# A nanobody against UPF0235 protein HZA04_10305

A lysine stands on a strand of the target, UPF0235 protein HZA04_10305 from a Nitrospinota bacterium, offering a positive charge beside a patch of valines and methionine. The binder is a 120-residue nanobody. Every structure and every conclusion about binding here comes from computational prediction, not measurement.

Target sequence: MKNWIKPVAGGAVLTCRVVPSASRSEIAGFTEEAVRIRIAAPPVDGKANAELERFLAKFLKVPKSAVAVVKGESGKLKKVMVAGIGPEELAKRLEEAK

Starting nanobody: QVQLQESGGGLVQAGGSLRLSCAASGSNYRFNVMGWYRQAPGKQRELVAHSTRALKTHYADSVKGRFTISRDNAKNTVYLQMNSLKPEDTAVYYCNALYIPDDDSATMYWGQGTQVTVSS

This is the structural model for those sequences.
Amino acid sequence: MKNWIKPVAGGAVLTCRVVPSASRSEIAGFTEEAVRIRIAAPPVDGKANAELERFLAKFLKVPKSAVAVVKGESGKLKKVMVAGIGPEELAKRLEEAK
Amino acid sequence: QVQLQESGGGLVQAGGSLRLSCAASGSNYRFNVMGWYRQAPGKQRELVAHSTRALKTHYADSVKGRFTISRDNAKNTVYLQMNSLKPEDTAVYYCNALYIPDDDSATMYWGQGTQVTVSS
């Protein structure tokens, strides 16, 4: 299991390294410790976090309510909970897009 | 040992209201998320609503405008106000809480569930 996915009952927690103020939101790569994600929103007033949630929900094809930033709200390294999808299927979807 | 205790379930007529409460005990954890899931007979458990420690809320589309989640961080307690209840809201409602300590482990705790029955 990759270090950037932790299984929990009912879903998984992702570790995301976020680069805000990008021209478009996209998955920018993977390290052992994080999914690197560019976010088309400034890092102010929760805008980058909201765009991260929107982007991941659309990318993973899960409801918007199923994706939430749960730790690291003010930092570059964020924990994101994804409900309703198992950690192996989640990793598969993220990695297949590259 | 973390324990989540739900209360406030019961039988109510369609159009009515209920308020669920869930208190976490057995630790002083600062839970990253507290929330509510439900499971109707023959269906999979589904997210209803959850609230982050910063009090940001997320709702399933089926309950938006009718249900309100709120959270008291000092009491480690989460609430679900359920208004305009419909028979399809009938389910066992489970409280949950997510804890992510500084070592980046992640643990989801679940309550035992409280029955909500909405009669037509």
């Amino acid at each position: 299991m990759k270090n950037w996915i932790k299984p929990v009952a009912g879903g998984a927690v992702l570790t995301c390294r976020v680069v805000p103020s990008a021209s478009r939101s996209e998955i920018a790569g993977f390290t052992e410790e994080a999914v690197r994600i560019r976010i088309a929103a400034p890092p102010v007033d929760g805008k980058a976090n909201a765009e991260l949630e929107r982007f991941l929900a659309k990318f993973l094809k899960v409801p918007k309510s199923a994706v939430a930033v749960v730790k690291g709200e003010s930092g570059k390294l964020k924990k994101v909970m994804v409900a309703g999808i198992g950690p192996e299927e989640l990793a598969k979807r993220l990695e297949e897009a590259k | 040992q973390v324990q989540l205790q739900e209360s406030g379930g019961g039988l109510v007529q369609a159009g009515g209201s209920l308020r669920l409460s869930c208190a976490a005990s057995g630790s002083n954890y600062r839970f990253n998320v507290m929330g509510w899931y439900r499971q109707a007979p023959g269906k999979q458990r589904e997210l209803v609503a959850h609230s982050t420690r910063a009090l940001k809320t997320h709702y399933a589309d089926s309950v938006k405008g009718r249900f309100t989640i709120s959270r008291d961080n000092a009491k480690n307690t989460v609430y679900l106000q359920m208004n305009s209840l419909k028979p399809e809201d009938t389910a066992v409602y489970y409280c949950n809480a997510l804890y992510i300590p500084d070592d980046d482990s992640a643990t989801m705790y679940w309550g035992q569930g409280t029955q909500v029955t909405v009669s037509s």

Numbering is sequential along each chain and follows no antibody scheme. The lysine is target Lys71, which initially meets the binder's CDR3. CDR1 lies against target Val70, and CDR2 reaches the helical residues Glu53 and Ser65. Each variant is built on, and compared with, the best design so far, called the reference.

## 1. Y59H + I100P

Next to the reference, the Y59H + I100P variant is predicted to bind far worse. No reliable pose emerges. Binder Tyr59 in CDR2 only grazes target Ser65, whereas Ile100 in CDR3 rests against target Val13, Lys71 and Lys79 and forms a backbone hydrogen bond with Lys71. Proline lacks an amide hydrogen and restricts the backbone, which may disrupt this arrangement.

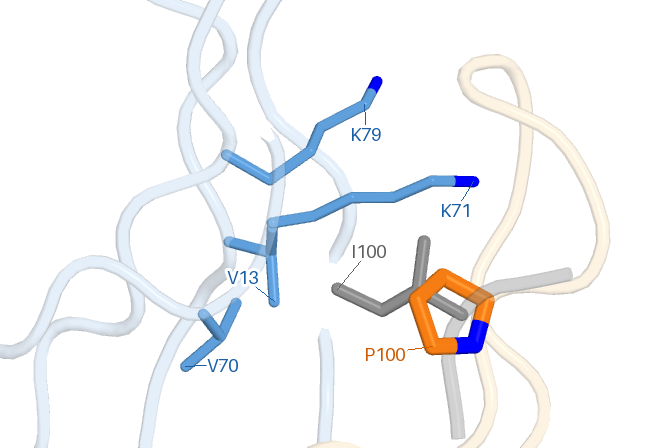
I100P, with the old side chain in gray, the new one in orange, and target Val13, Val70, Lys71 and Lys79 in blue. These views use one predicted model apiece and draw its polar contacts as dashes; some don't hold up in repeat predictions, and the text doesn't count them.

## 2. L98V + I100N

The L98V + I100N variant seems, in the prediction, to bind far less strongly than the reference. Again the placement is uncertain. Binder Leu98, also in CDR3, originally covers target Val13 and Met81. Shortening it while making position 100 polar plausibly strips too much nonpolar surface from the loop.

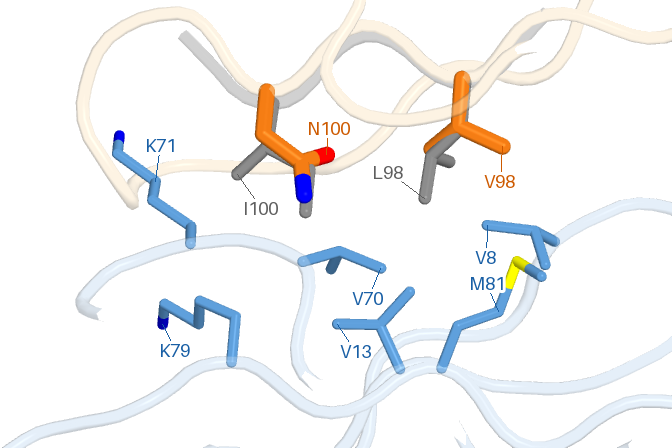
L98V + I100N laid onto the reference pose, near target Val13, Lys71 and Met81.

## 3. V33D + I100P

The model says V33D + I100P greatly weakens the interface. It finds no dependable pose. Binder Val33 in CDR1 sits against target Val70 and Met81, an unwelcoming place for a carboxylate, but the proline could also be responsible. The starting design remains the reference.

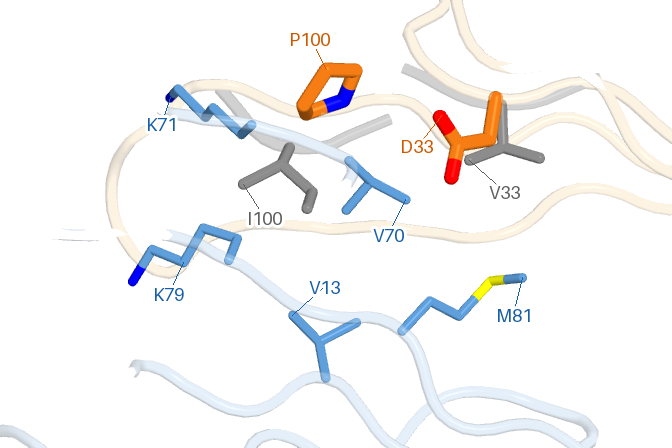
V33D + I100P laid onto the reference pose, near target Val70, Lys71 and Met81.

## 4. T52V + D102E

Compared with the reference, T52V + D102E is expected to bind worse. In CDR2, binder Thr52 skims target Val69, while valine settles against Val70. In CDR3, the longer Glu102 loses the salt bridge that Asp102 makes with target Lys71, although binder Asp104 picks one up. Keeping the charge does not preserve the pairing here.

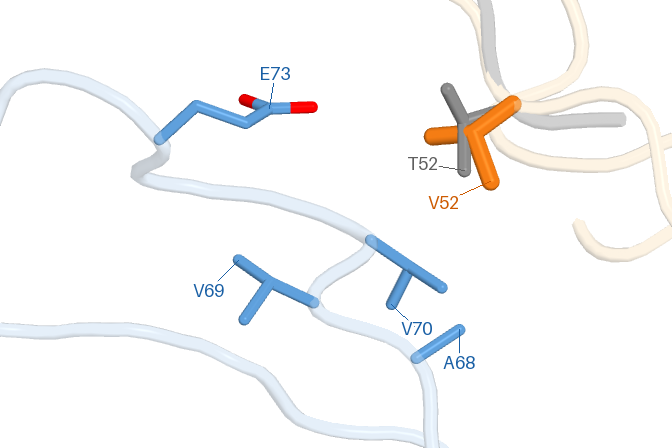
T52V beside target Ala68, Val69, Val70 and Glu73.

## 5. N32Q

The N32Q variant appears to bind more strongly than the reference in the model. This CDR1 residue stays against target Val70 but gives up its backbone hydrogen bond there. Elsewhere, binder framework Tyr37 meets target Ala9, and binder Lys56 gains contact with target Ser65 and a hydrogen bond to the Lys64 backbone. The longer side chain may let the nanobody seat differently. This variant becomes the reference.

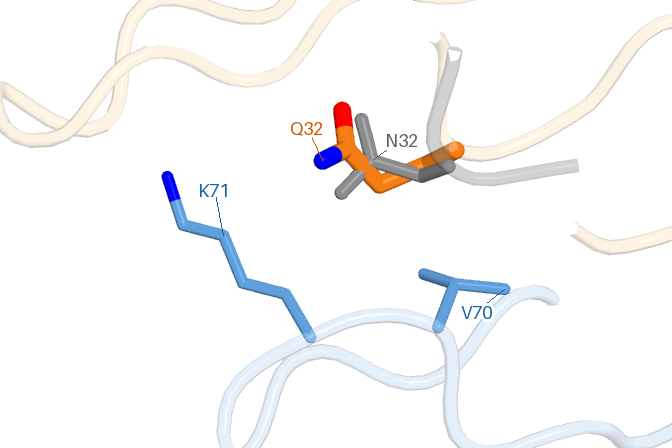
N32Q beside target Val70 and Lys71.

## 6. Q32S + L98Y

The model says Q32S + L98Y leaves interface strength about the same. Binder Ser32 restores the hydrogen bond to the target Val70 backbone, and Tyr98 presses against target Val8, Val13 and Met81, which leucine now only brushes. The added contacts bring no net gain, and the reference stays.

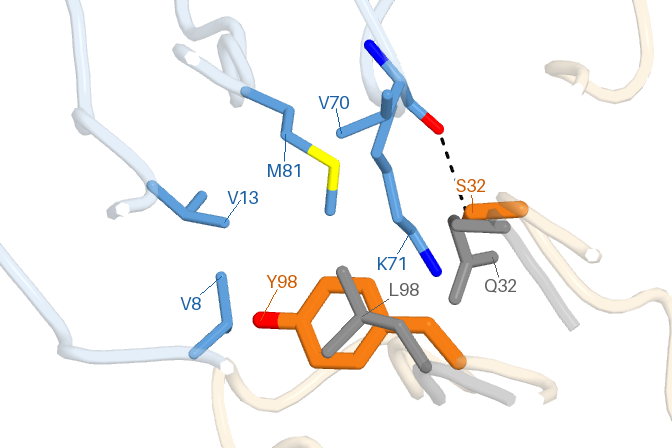
Q32S + L98Y among target Val8, Val13, Val70 and Met81.

## 7. K56Y + T57K

Beside the reference, K56Y + T57K is predicted to bind far worse. Binder Lys56 in CDR2 forms a salt bridge with target Glu53 and hydrogen bonds to the Lys64 and Val67 backbones. Neither Tyr56 nor Lys57 holds a lasting contact, the pose shifts, and binder Tyr37 leaves target Ala9. Moving the positive charge one place along apparently cannot replace that network.

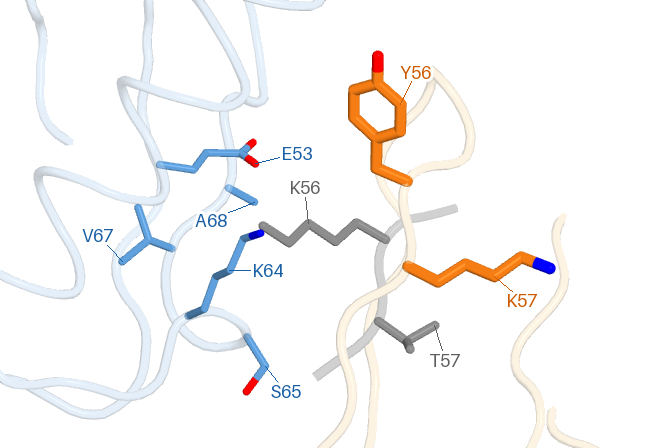
K56Y + T57K near target Glu53, Lys64, Ser65 and Val67.

## 8. T57I + D103S

The T57I + D103S variant seems to have stronger modelled binding than the reference. Binder position 57 in CDR2 still just grazes target Ser65, and position 103 in CDR3 has no stable contact before or after. Binder Lys56 trades packing against target Ser65 for packing against Glu53. These contacts do not clearly explain the gain. Both changes are carried forward.

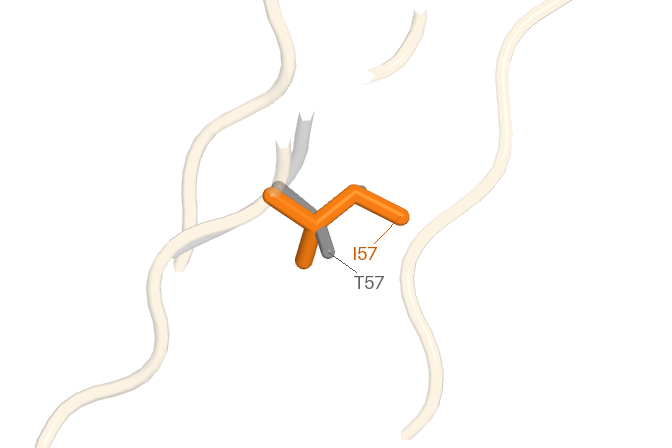
T57I, with no target residue close enough to be drawn.

## 9. T52P

According to the model, T52P greatly weakens the interface. Binder Thr52 lightly touches target Ala68 and Val70, and proline only skims Val69. The pose shifts, and binder Tyr37 loses its hold on target Ala9 and Gly10. A constrained CDR2 backbone may explain why the effect reaches so far.

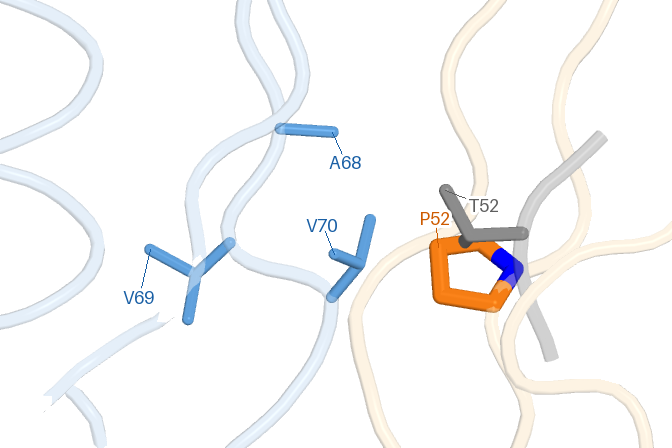
T52P beside target Ala68, Val69 and Val70.

## 10. L98S + I100F

Next to the reference, L98S + I100F is computed to bind worse. Binder Ser98 loses leucine's light contact with target Val8, Val13 and Met81. Phe100 keeps the backbone hydrogen bond to target Lys71 but lies against Val13 and Val70, no longer packing with Lys71 and Lys79. Either loss could matter.

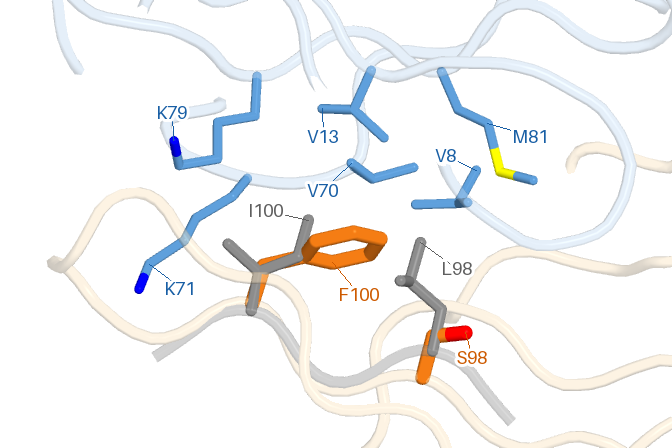
L98S + I100F among target Val13, Val70, Lys71, Lys79 and Met81.

## 11. D104G + M108E

It seems from the prediction that D104G + M108E binds more strongly than the reference. Both positions lie in CDR3. Binder Asp104 has by now no persistent target contact, and glycine makes none. Glu108 keeps methionine's contact with target Val8 and Ala9 and adds a hydrogen bond to the Ala9 backbone, while binder Thr52 settles against target Val70. The new bond may help, as may glycine's flexibility. The pair joins the reference.

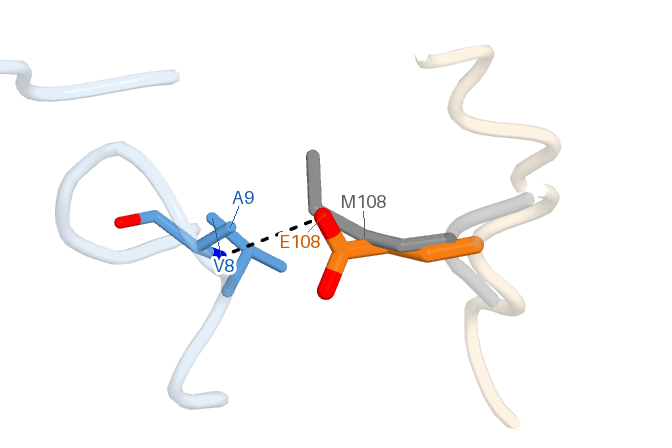
M108E beside target Val8 and Ala9.

## 12. H58L + A106V

The model says H58L + A106V weakens the interface. In CDR2, binder Leu58 still meets target Ser65 and Ala66 but loses histidine's hydrogen bond to Ser65 and its contact with Ala83. In CDR3, Val106 reaches target Lys6, Val8 and Val13, where alanine only brushes Lys6, and binder Ile100 stops packing against target Lys71. The extra nonpolar contact apparently fails to cover these losses.

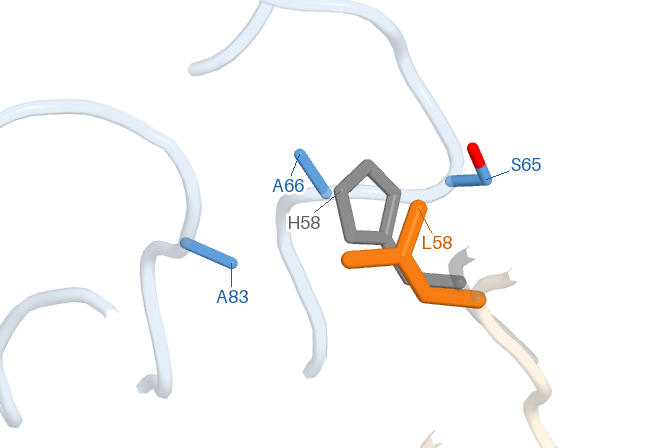
H58L beside target Ser65, Ala66 and Ala83.

## 13. T52H

Relative to the reference, T52H is predicted to bind far worse. Binder histidine and threonine both rest against target Val70, so the contacts do not explain the drop. The ring may suit this part of CDR2 poorly.

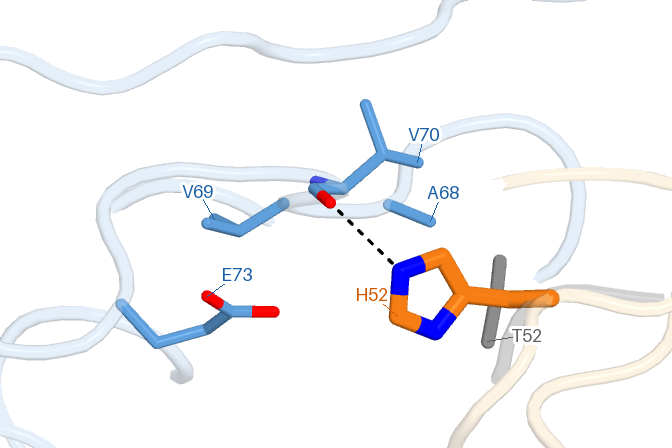
T52H beside target Ala68, Val69, Val70 and Glu73.

## 14. Q32F + I100Y

The Q32F + I100Y variant appears, as modelled, to bind far less strongly than the reference. Binder Phe32 keeps target Val70 and adds Lys71. Tyr100 meets target Val13 and Lys79 but loses both packing and its backbone hydrogen bond with Lys71, although binder Pro101 gains such a bond. Two rings may crowd this strand.

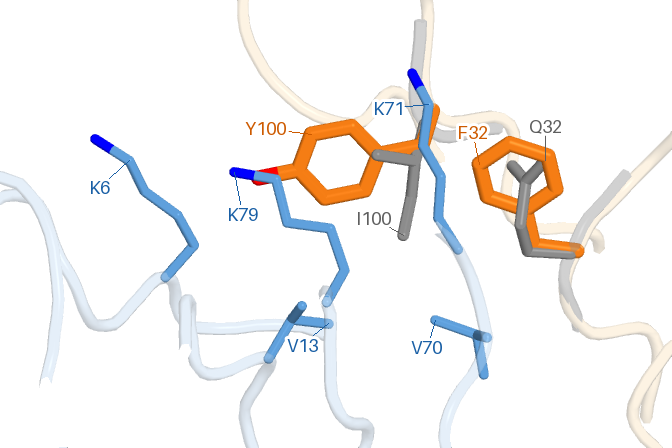
Q32F + I100Y among target Val13, Val70, Lys71 and Lys79.

## 15. T52I + I57L

In the model, T52I + I57L greatly weakens the interface. Binder Ile52 leaves target Val70 for Ala68 and Met81, while Leu57 grazes target Ser65 as isoleucine does. Binder His50 loses target Met81 and His58 loses Ala83, though binder Arg53 gains a salt bridge with target Glu73. Ile52 may be displacing its CDR2 neighbours.

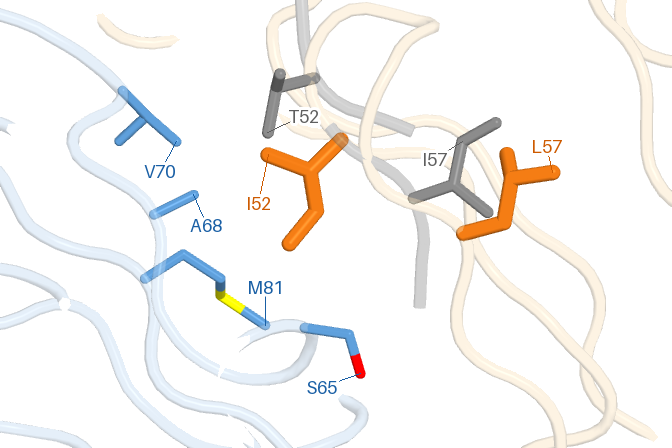
T52I + I57L near target Ser65, Ala68, Val70 and Met81.

## 16. L98T + I100L

Next to the reference, L98T + I100L is expected to bind worse. Binder Thr98 retains only a faint contact with target Val8 and loses Val13. Leu100 keeps the backbone hydrogen bond to target Lys71, but its side chain leaves that lysine for Val13 and Val70 while staying against Lys79. Branching may matter at position 100, though the two changes cannot be separated.

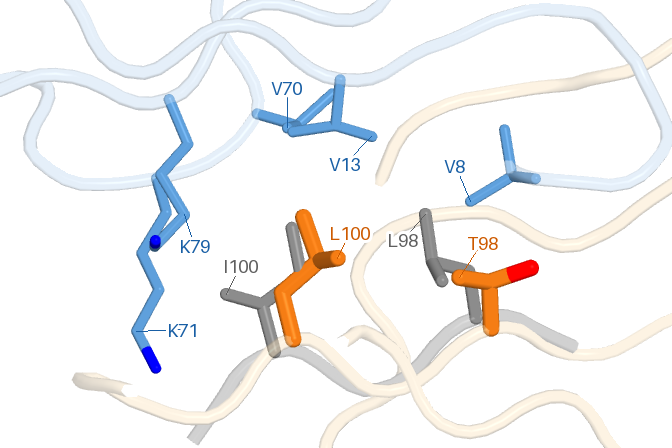
L98T + I100L among target Val8, Val13, Val70, Lys71 and Lys79.

## The final design

The best design is variant 11, carrying N32Q + T57I + D103S + D104G + M108E. It is predicted to bind far better than the start, with a confidently modelled interface.

Final nanobody: QVQLQESGGGLVQAGGSLRLSCAASGSNYRFQVMGWYRQAPGKQRELVAHSTRALKIHYADSVKGRFTISRDNAKNTVYLQMNSLKPEDTAVYYCNALYIPDSGSATEYWGQGTQVTVSS

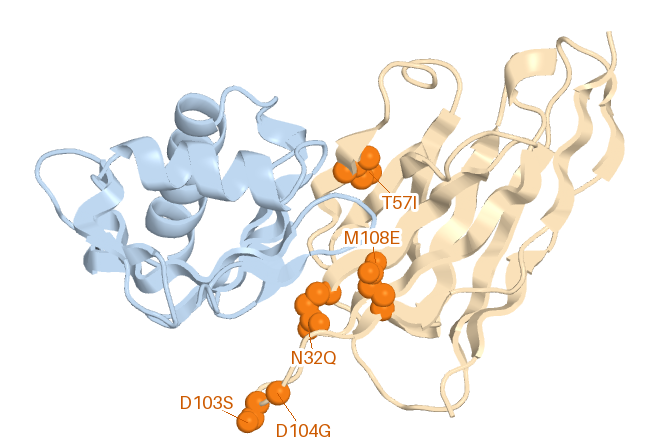
The final complex, with the target in pale blue, the binder in pale orange and the changed side chains as orange spheres.

## What the target wants

Around target Lys71, the predictions favor binder Ile100 for packing and a backbone hydrogen bond, and Asp102 for a salt bridge. Against target Val70 they favor Gln32, the only gain traced to a single change, and the small Thr52. On the helical side, they favor a positive Lys56 facing target Glu53 and a hydrogen-bonding His58 facing Ser65, with binder His50 covering target Met81 nearby. The target loop from Val8 to Gly10 suits side chains that both pack and hydrogen bond to backbone, here binder Tyr37 and Glu108, supported by framework Trp110.

The predictions argue against replacing Thr52, most clearly with proline or histidine, which are each tested alone. Variants that replace Ile100, Lys56, His58 or Asp102, shrink Leu98 or put a charge at position 33 also fare worse, though always alongside a second change. Added bulk or contact is no guarantee of stronger predicted binding.